A leucine on a loop, flanked by glycine, threonine and two phenylalanines, marked the site studied here on an N-acetylmuramoyl-L-alanine amidase from Verrucomicrobiota. All structures and binding effects below were computed, and only experiments could confirm them.

Target sequence: MIKFKIYKNCRLFSLLLSLIILNGPQGEANAVPFTKVVLDAGHGGHDLGGTFGLTFEKHLALDVVRRVDVYLRSQGISTKLTRSNDSFISLPRRARIANAESGAIFVSIHFNHARSRKAAGIETFYHSRNKQSLKLAHMIQSAALYKTRAGNRGVKKGNFLVLSKNNRPAVLLECAFLSNSSDRYRALDPEYRQRIAEAVAMGIIKFRQSK

Starting minibinder, 63 residues: MEKITIEIKYLEKKNGKEIILKVTAEIEGDYVKVTYTYENGKKEETVPLDIFKKALDLMLASA

Predicted complex (target, then binder):
């Protein structure tokens, strides 16, 4: 419904401002399913995550989270980071941070490892603790494949503490296998990390719209 | 032959023990022969120079 405040002899700027405010994106019929995104860069501090030489998972995870944060904030979406620097945060605390944020969703960023050096591609984990988590995982996985052309490992249940103790819609994204040299070189490319970050943001926005 | 030695110091997770990773990189054209020396062993790889630079840039940006 379009609302006008018509002032006889009024300033055009007052009418334009009223129209913009009243008819802005907030006039859409779909209510947002969340008010904030909790972004979780895996590992940190003394917990390097997966490693190969100079490649530490904790560095890759934080870089992707920072890129997602910038993108989401540019879209007017509020965020909270479990860590914004090279610090250690326990798994229970990561879940508690999300649980303390009313109306939050939770997205954790990781880089994978396997005994087989041939394993490669992107997978998104969820837990059944919140029934919206599967939809969020599908939105992020689909966007990641679209943006990166990486292999599709699908959406899977995972018994990760950050998901199983989390009451929010919550997912964990494995962006590439550091145990695979081609995937590790991709992960080290800032353009790949940017494509992943844009995909995560796109998936979150689509989740917001899909209710 | 260009040779770079880098020391990376970090604390072990549970005991706070200082770990030193020594990186010896020998640049040969567009490739780098890299030796990673840990307290308990070595790893070696030959990587494209641009990949080695990206890995080093990320390490330094994350320090």
């Amino acid at each position: 419904m379009i609302k006008f405040k018509i002032y006889k002899n009024c300033r055009l700027f007052s009418l334009l401002l009223s129209l913009i405010i009243l008819n802005g994106p907030q006039g859409e019929a779909n209510a947002v399913p969340f008010t904030k995104v909790v972004l979780d860069a895996g590992h940190g501090g003394h917990d390097l995550g997966g490693t190969f030489g100079l490649t530490f998972e904790k560095h890759l995870a934080l870089d992707v989270v920072r890129r997602v944060d910038v993108y989401l904030r540019s879209q007017g979406i509020s965020t909270k980071l479990t860590r914004s620097n090279d610090s250690f945060i326990s798994l229970p605390r990561r879940a508690r941070i999300a649980n303390a944020e009313s109306g939050a969703i939770f997205v954790s960023i990781h880089f994978n490892h396997a005994r087989s050096r041939k394993a490669a591609g992107i997978e998104t984990f969820y837990h059944s603790r919140n029934k919206q988590s599967l939809k969020l995982a599908h939105m992020i996985q689909s966007a990641a494949l679209y943006k990166t052309r990486a292999g599709n490992r699908g959406v899977k249940k995972g018994n990760f503490l950050v998901l199983s103790k989390n009451n929010r819609p919550a997912v964990l994204l494995e962006c590439a296998f550091l145990s695979n040299s081609s995937d590790r070189y991709r992960a080290l490319d800032p353009e790949y990390r940017q494509r992943i970050a844009e995909a995560v943001a796109m998936g979150i926005i689509k989740f917001r719209q899909s209710k | 032959m260009e040779k770079i030695t880098i020391e990376i110091k970090y604390l072990e997770k549970k005991n706070g023990k200082e770990i030193i990773l020594k990186v010896t990189a020998e640049i040969e054209g567009d490739y780098v022969k890299v030796t990673y020396t840990y307290e308990n062993g070595k790893k070696e790889e030959t990587v494209p120079l641009d990949i080695f630079k990206k890995a080093l840039d990320l390490m330094l940006a994350s320090a």

That leucine was target L54. The binder approached it with four strands and a helix. Every mutation was made in the binder and compared with the parent sequence, the best design up to that point.

## Trial 1: M59F and S62Y

On the binder's helix, M59 touched target L54, F56 and H59, while S62 reached only target H59. With both mutations the modelled interface improved, and this became the parent sequence. In a shifted pose, F59 met target I2, F4, L54 and F56. Y62 lay against target H59, L62, D63 and R66, hydrogen-bonding to H59 and D63. The larger rings probably covered more surface, though their contributions were not separated.

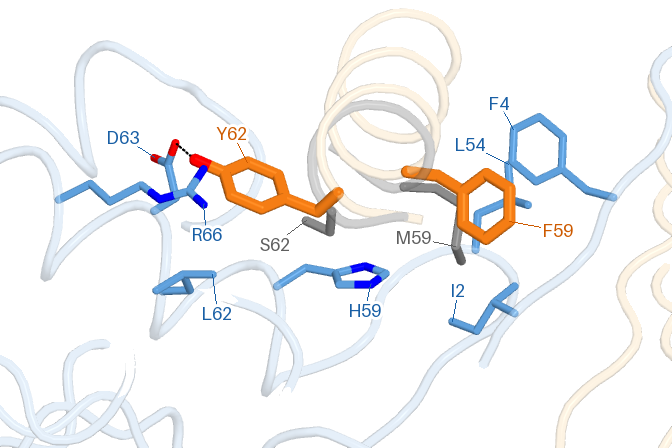
M59F and S62Y near target L54, H59, D63 and R66, with old side chains gray, new ones orange and target residues blue. The close-ups each come from a single predicted structure, whose polar contacts are dashed; a bond that most other predictions lack is treated as absent in the text.

## Trial 2: E45I

E45, on strand 4, touched target F52 and formed a salt bridge with target R184. Isoleucine underperformed in silico and was dropped. It still met F52, but the bridge disappeared, as did another between binder K54 and target D189. Losing these charge pairs was the likely cost.

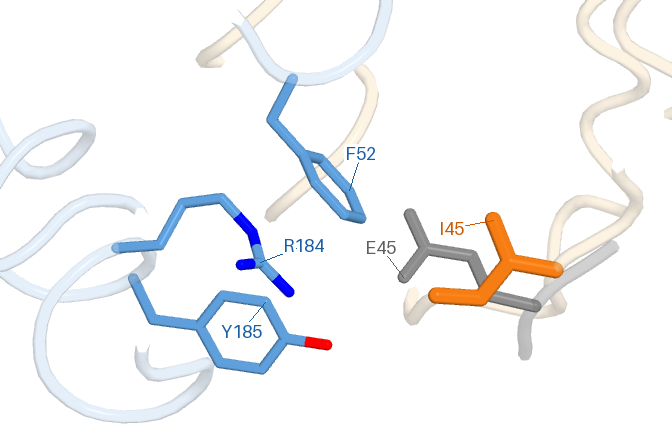
E45I beside target F52, R184 and Y185.

## Trial 3: I4A and I51F

I4, on strand 1, grazed target residues 6 to 8, and helical I51 rested on target Y185. The variant ranked worse and was discarded. A4 had no stable contact, and F51 still reached only Y185, so its bulk apparently added little.

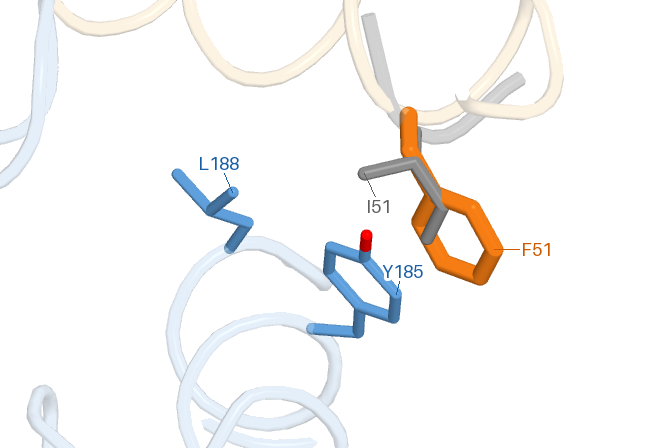
I51F near target Y185 and L188.

## Trial 4: K3R and E7V

On strand 1, K3 brushed target K8 and N9, and E7 shared a backbone hydrogen bond with target K5. The mutations were predicted to be tolerated, leaving the parent sequence in place. Neither new residue held a contact, suggesting that the old ones mattered little.

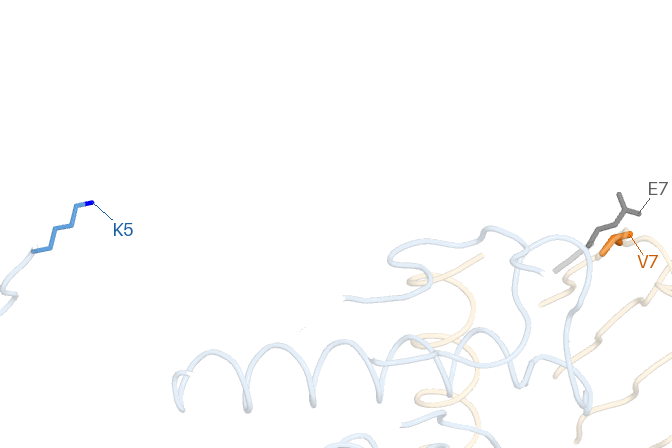
E7V near target K5.

## Trial 5: L56V and F59Y

In the helix, L56 skimmed target L54, and F59 contacted target I2, F4, L54 and F56. The ranking was essentially unchanged, so neither mutation was kept. The pose moved, with V56 still grazing L54 and Y59 covering target L54, F56 and H59. Either aromatic ring seemed adequate at 59.

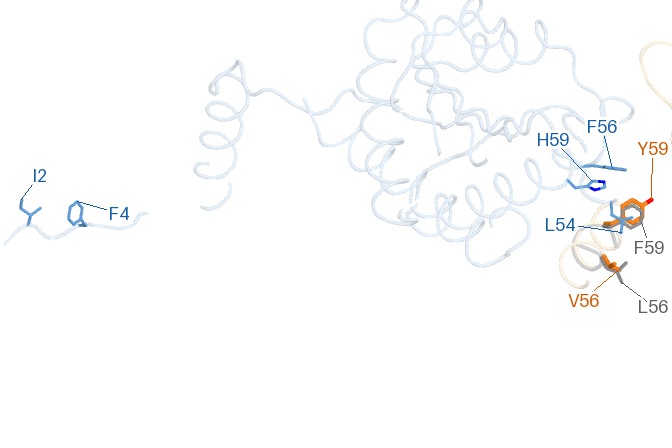
F59Y and L56V with target I2, F4, L54, F56 and H59.

## Trial 6: I4V and L56E

Binder I4 and L56 made only glancing contacts, with target residues 6 to 8 and L54 respectively. The modelled interface deteriorated, and the pair was rejected. V4 held no contact, while E56 put a charge near L54, plausibly a poor match for leucine. The pose also shifted, moving binder Y10 from target L48 to G45, H46 and K58.

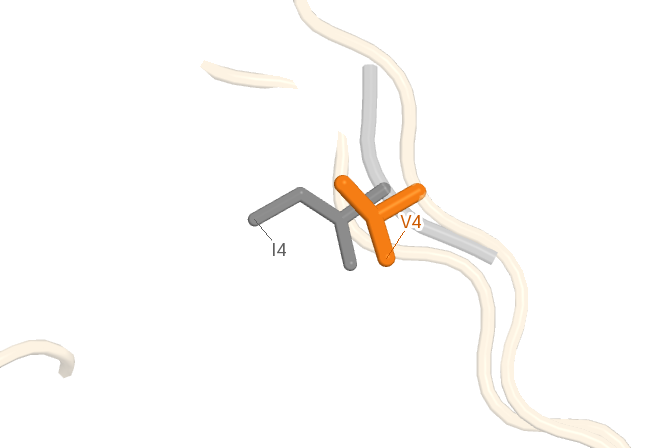
I4V, with no target residue close enough to draw.

## Trial 7: Y10F and L58F

Y10, on strand 1, lay against target L48 and F56, and helical L58 against target H59 and L60. Mutating both was predicted to weaken binding greatly, and the parent sequence stayed. F10 lost its hold, although F58 added target D63 and R193. The missing hydroxyl or the bulkier ring at 58 could have been responsible.

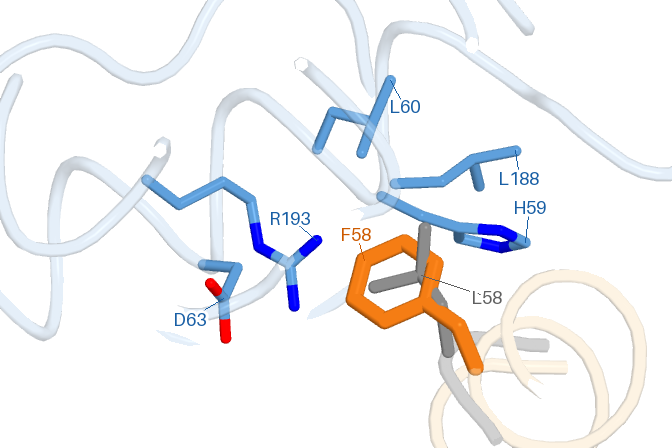
L58F among target H59, L60, D63, L188 and R193.

## Trial 8: F59A and L60R

Binder F59 covered target I2, F4, L54 and F56, and its helical neighbor L60 touched target F4. This variant ranked worse and was set aside. In an altered pose, A59 scarcely reached L54 and R60 found no lasting partner, consistent with a cost for removing hydrophobic packing.

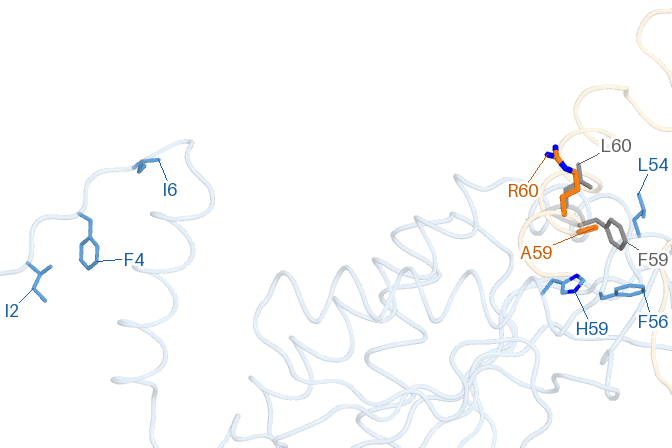
F59A and L60R near target F4, L54, F56 and H59.

## Trial 9: L58H and L60I

Binder L58 sat on target H59 and L60, and binder L60 on target F4. The pair was predicted to be damaging and was not retained. H58 added target D63, but I60 lost F4 and binder K54 left target L188. As in trial 7, a ring at 58 may have disturbed neighboring contacts.

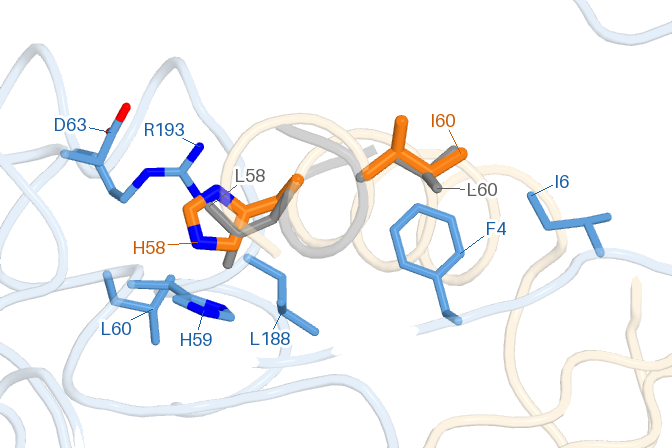
L58H and L60I near target F4, H59, L60 and D63.

## Trial 10: I51E

Helical I51 touched only target Y185. Glutamate outperformed it in silico and entered the parent sequence. E51 contacted target R184, Y185 and L188 and formed a salt bridge with R184, a likely benefit that neither isoleucine nor phenylalanine could offer. As the pose shifted, binder Y10 gained target G45 and H46 and a hydrogen bond to K58.

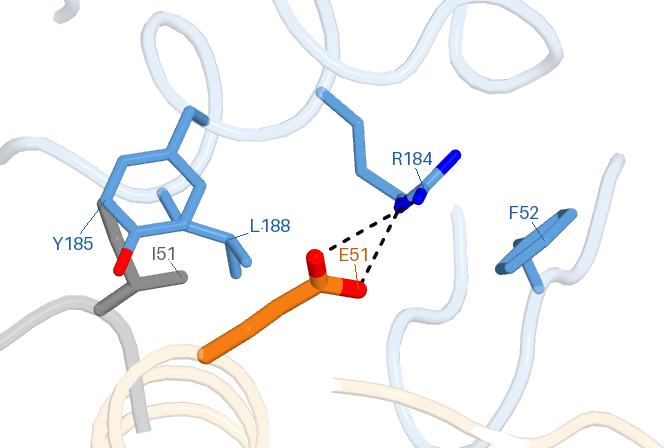
I51E with target F52, R184, Y185 and L188.

## Trial 11: Y10R and V47I

Y10 now touched target G45, H46 and L48 and hydrogen-bonded to K58, while V47, on strand 4, met target F52. The modelled interface deteriorated sharply, and the variant was abandoned. The pose changed, with I47 keeping F52 but R10 making no stable contact. Arginine probably could not replace the ring's packing, and K58 may have repelled it.

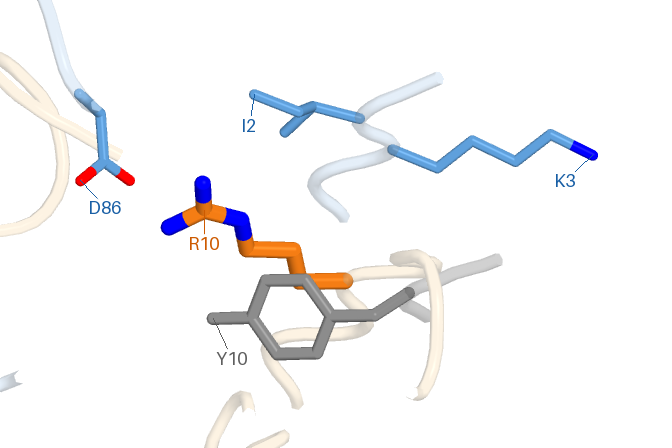
Y10R with target I2, K3 and D86.

## Trial 12: I19V and D50E

I19, on strand 2, touched target H46, and helical D50 hydrogen-bonded to target Y185. These conservative mutations ranked far worse and were dropped. Both positions lost their partners, and binder Y38 also let go of H46. Side-chain length seemed to matter, with valine perhaps too short or glutamate too long.

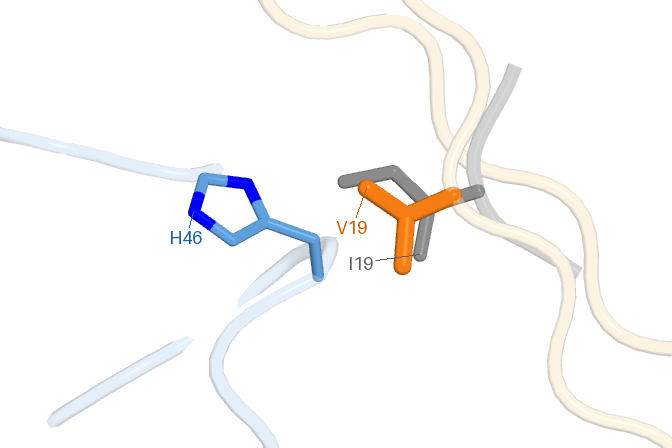
I19V beside target H46.

## Trial 13: E12L and L56F

E12, on strand 1, contacted target H46, and helical L56 touched target L54. The mutations were predicted to be neutral and were not carried forward. Both new side chains kept the same partners, suggesting some latitude at these positions.

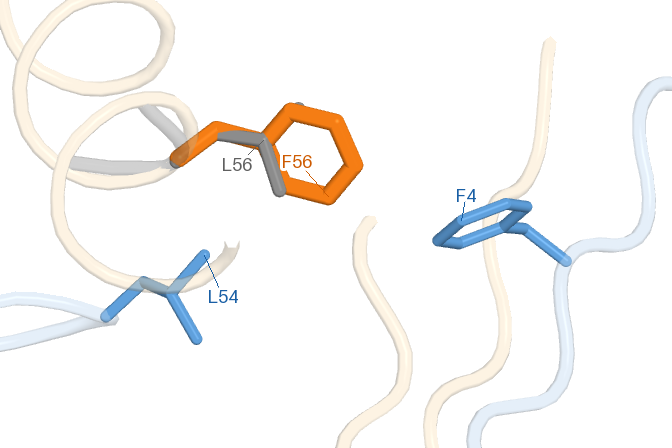
L56F near target F4 and L54.

## Trial 14: Y36I and E45N

Y36, on strand 3, touched and hydrogen-bonded to target T51. E45 lay on target F52 and G53, no longer bridging to R184. The combination was predicted to strengthen binding and became the parent sequence. I36 met target F56, while N45 kept both contacts and hydrogen-bonded to the G53 backbone. Either could have helped, and with E51 engaging R184, a charge at 45 was probably dispensable.

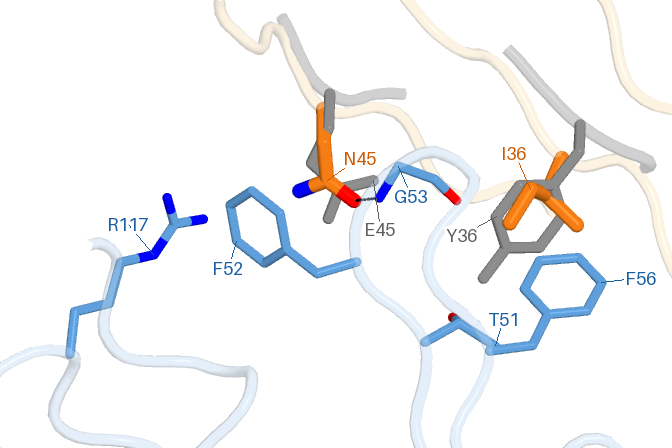
E45N and Y36I with target T51, F52, G53, F56 and R117.

## Trial 15: I36Q and A55S

Binder I36 rested on target F56, and helical A55 on target L54 and L188. The variant underperformed in silico and was rejected. Q36 traded F56 for hydrogen bonds to target T51 and G53, while S55 placed a hydroxyl against the two leucines. Nonpolar side chains apparently suited at least one position better.

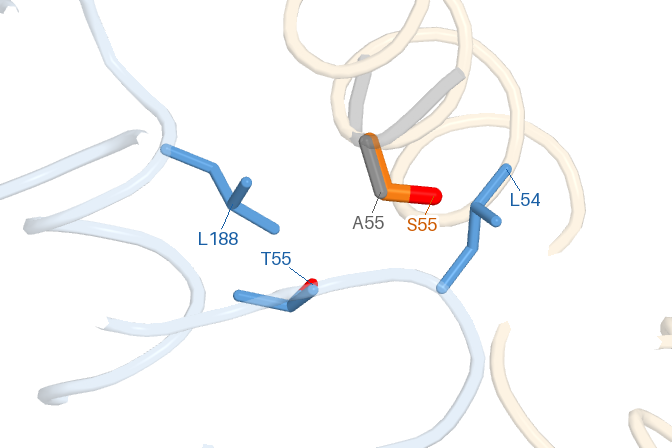
A55S near target L54, T55 and L188.

## Trial 16: Y10H and V47D

Binder Y10 engaged target G45, H46, L48 and K58, and V47 touched target F52. The mutations were predicted to be severely damaging and were discarded. No reliable pose emerged, so contacts could not explain the result.

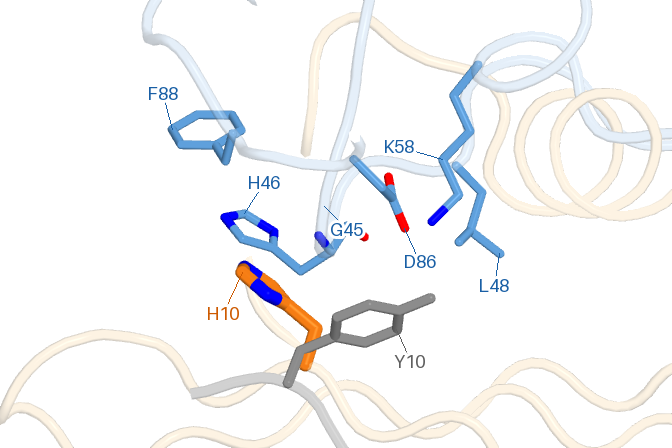
Y10H, overlaid on the earlier pose, near target G45, H46, L48 and K58.

## What the predictions favor

The best design came from trial 14 and carried Y36I, E45N, I51E, M59F and S62Y. It ranked far better than the start, with a confidently predicted interface.

Final sequence: MEKITIEIKYLEKKNGKEIILKVTAEIEGDYVKVTITYENGKKENTVPLDEFKKALDLFLAYA

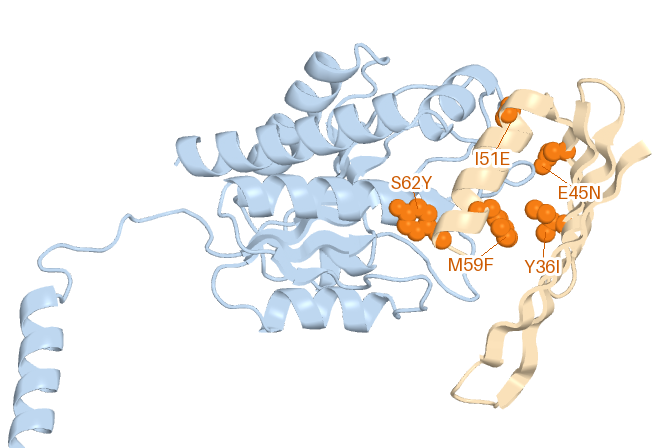
The final complex, with the target pale blue, the binder pale orange and side chains that differ from the start as orange spheres.

The predictions favor nonpolar cover for target L54 and F56, supplied by an aromatic at binder position 59, isoleucine at 36 and alanine at 55. Along target H59 to R66, they favor leucine at 58 and tyrosine at 62. Polar groups suit specific partners: E51 for target R184, D50 for target Y185 and N45 for the target G53 backbone. Only I51E was a gain tested alone.

Near target H46, the predictions favor keeping Y10 and I19. Every variant replacing Y10 ranked far worse, although each carried a second mutation. They also argue, with the same caveat, against rings at 58, alanine at 59 and polar side chains facing target L54.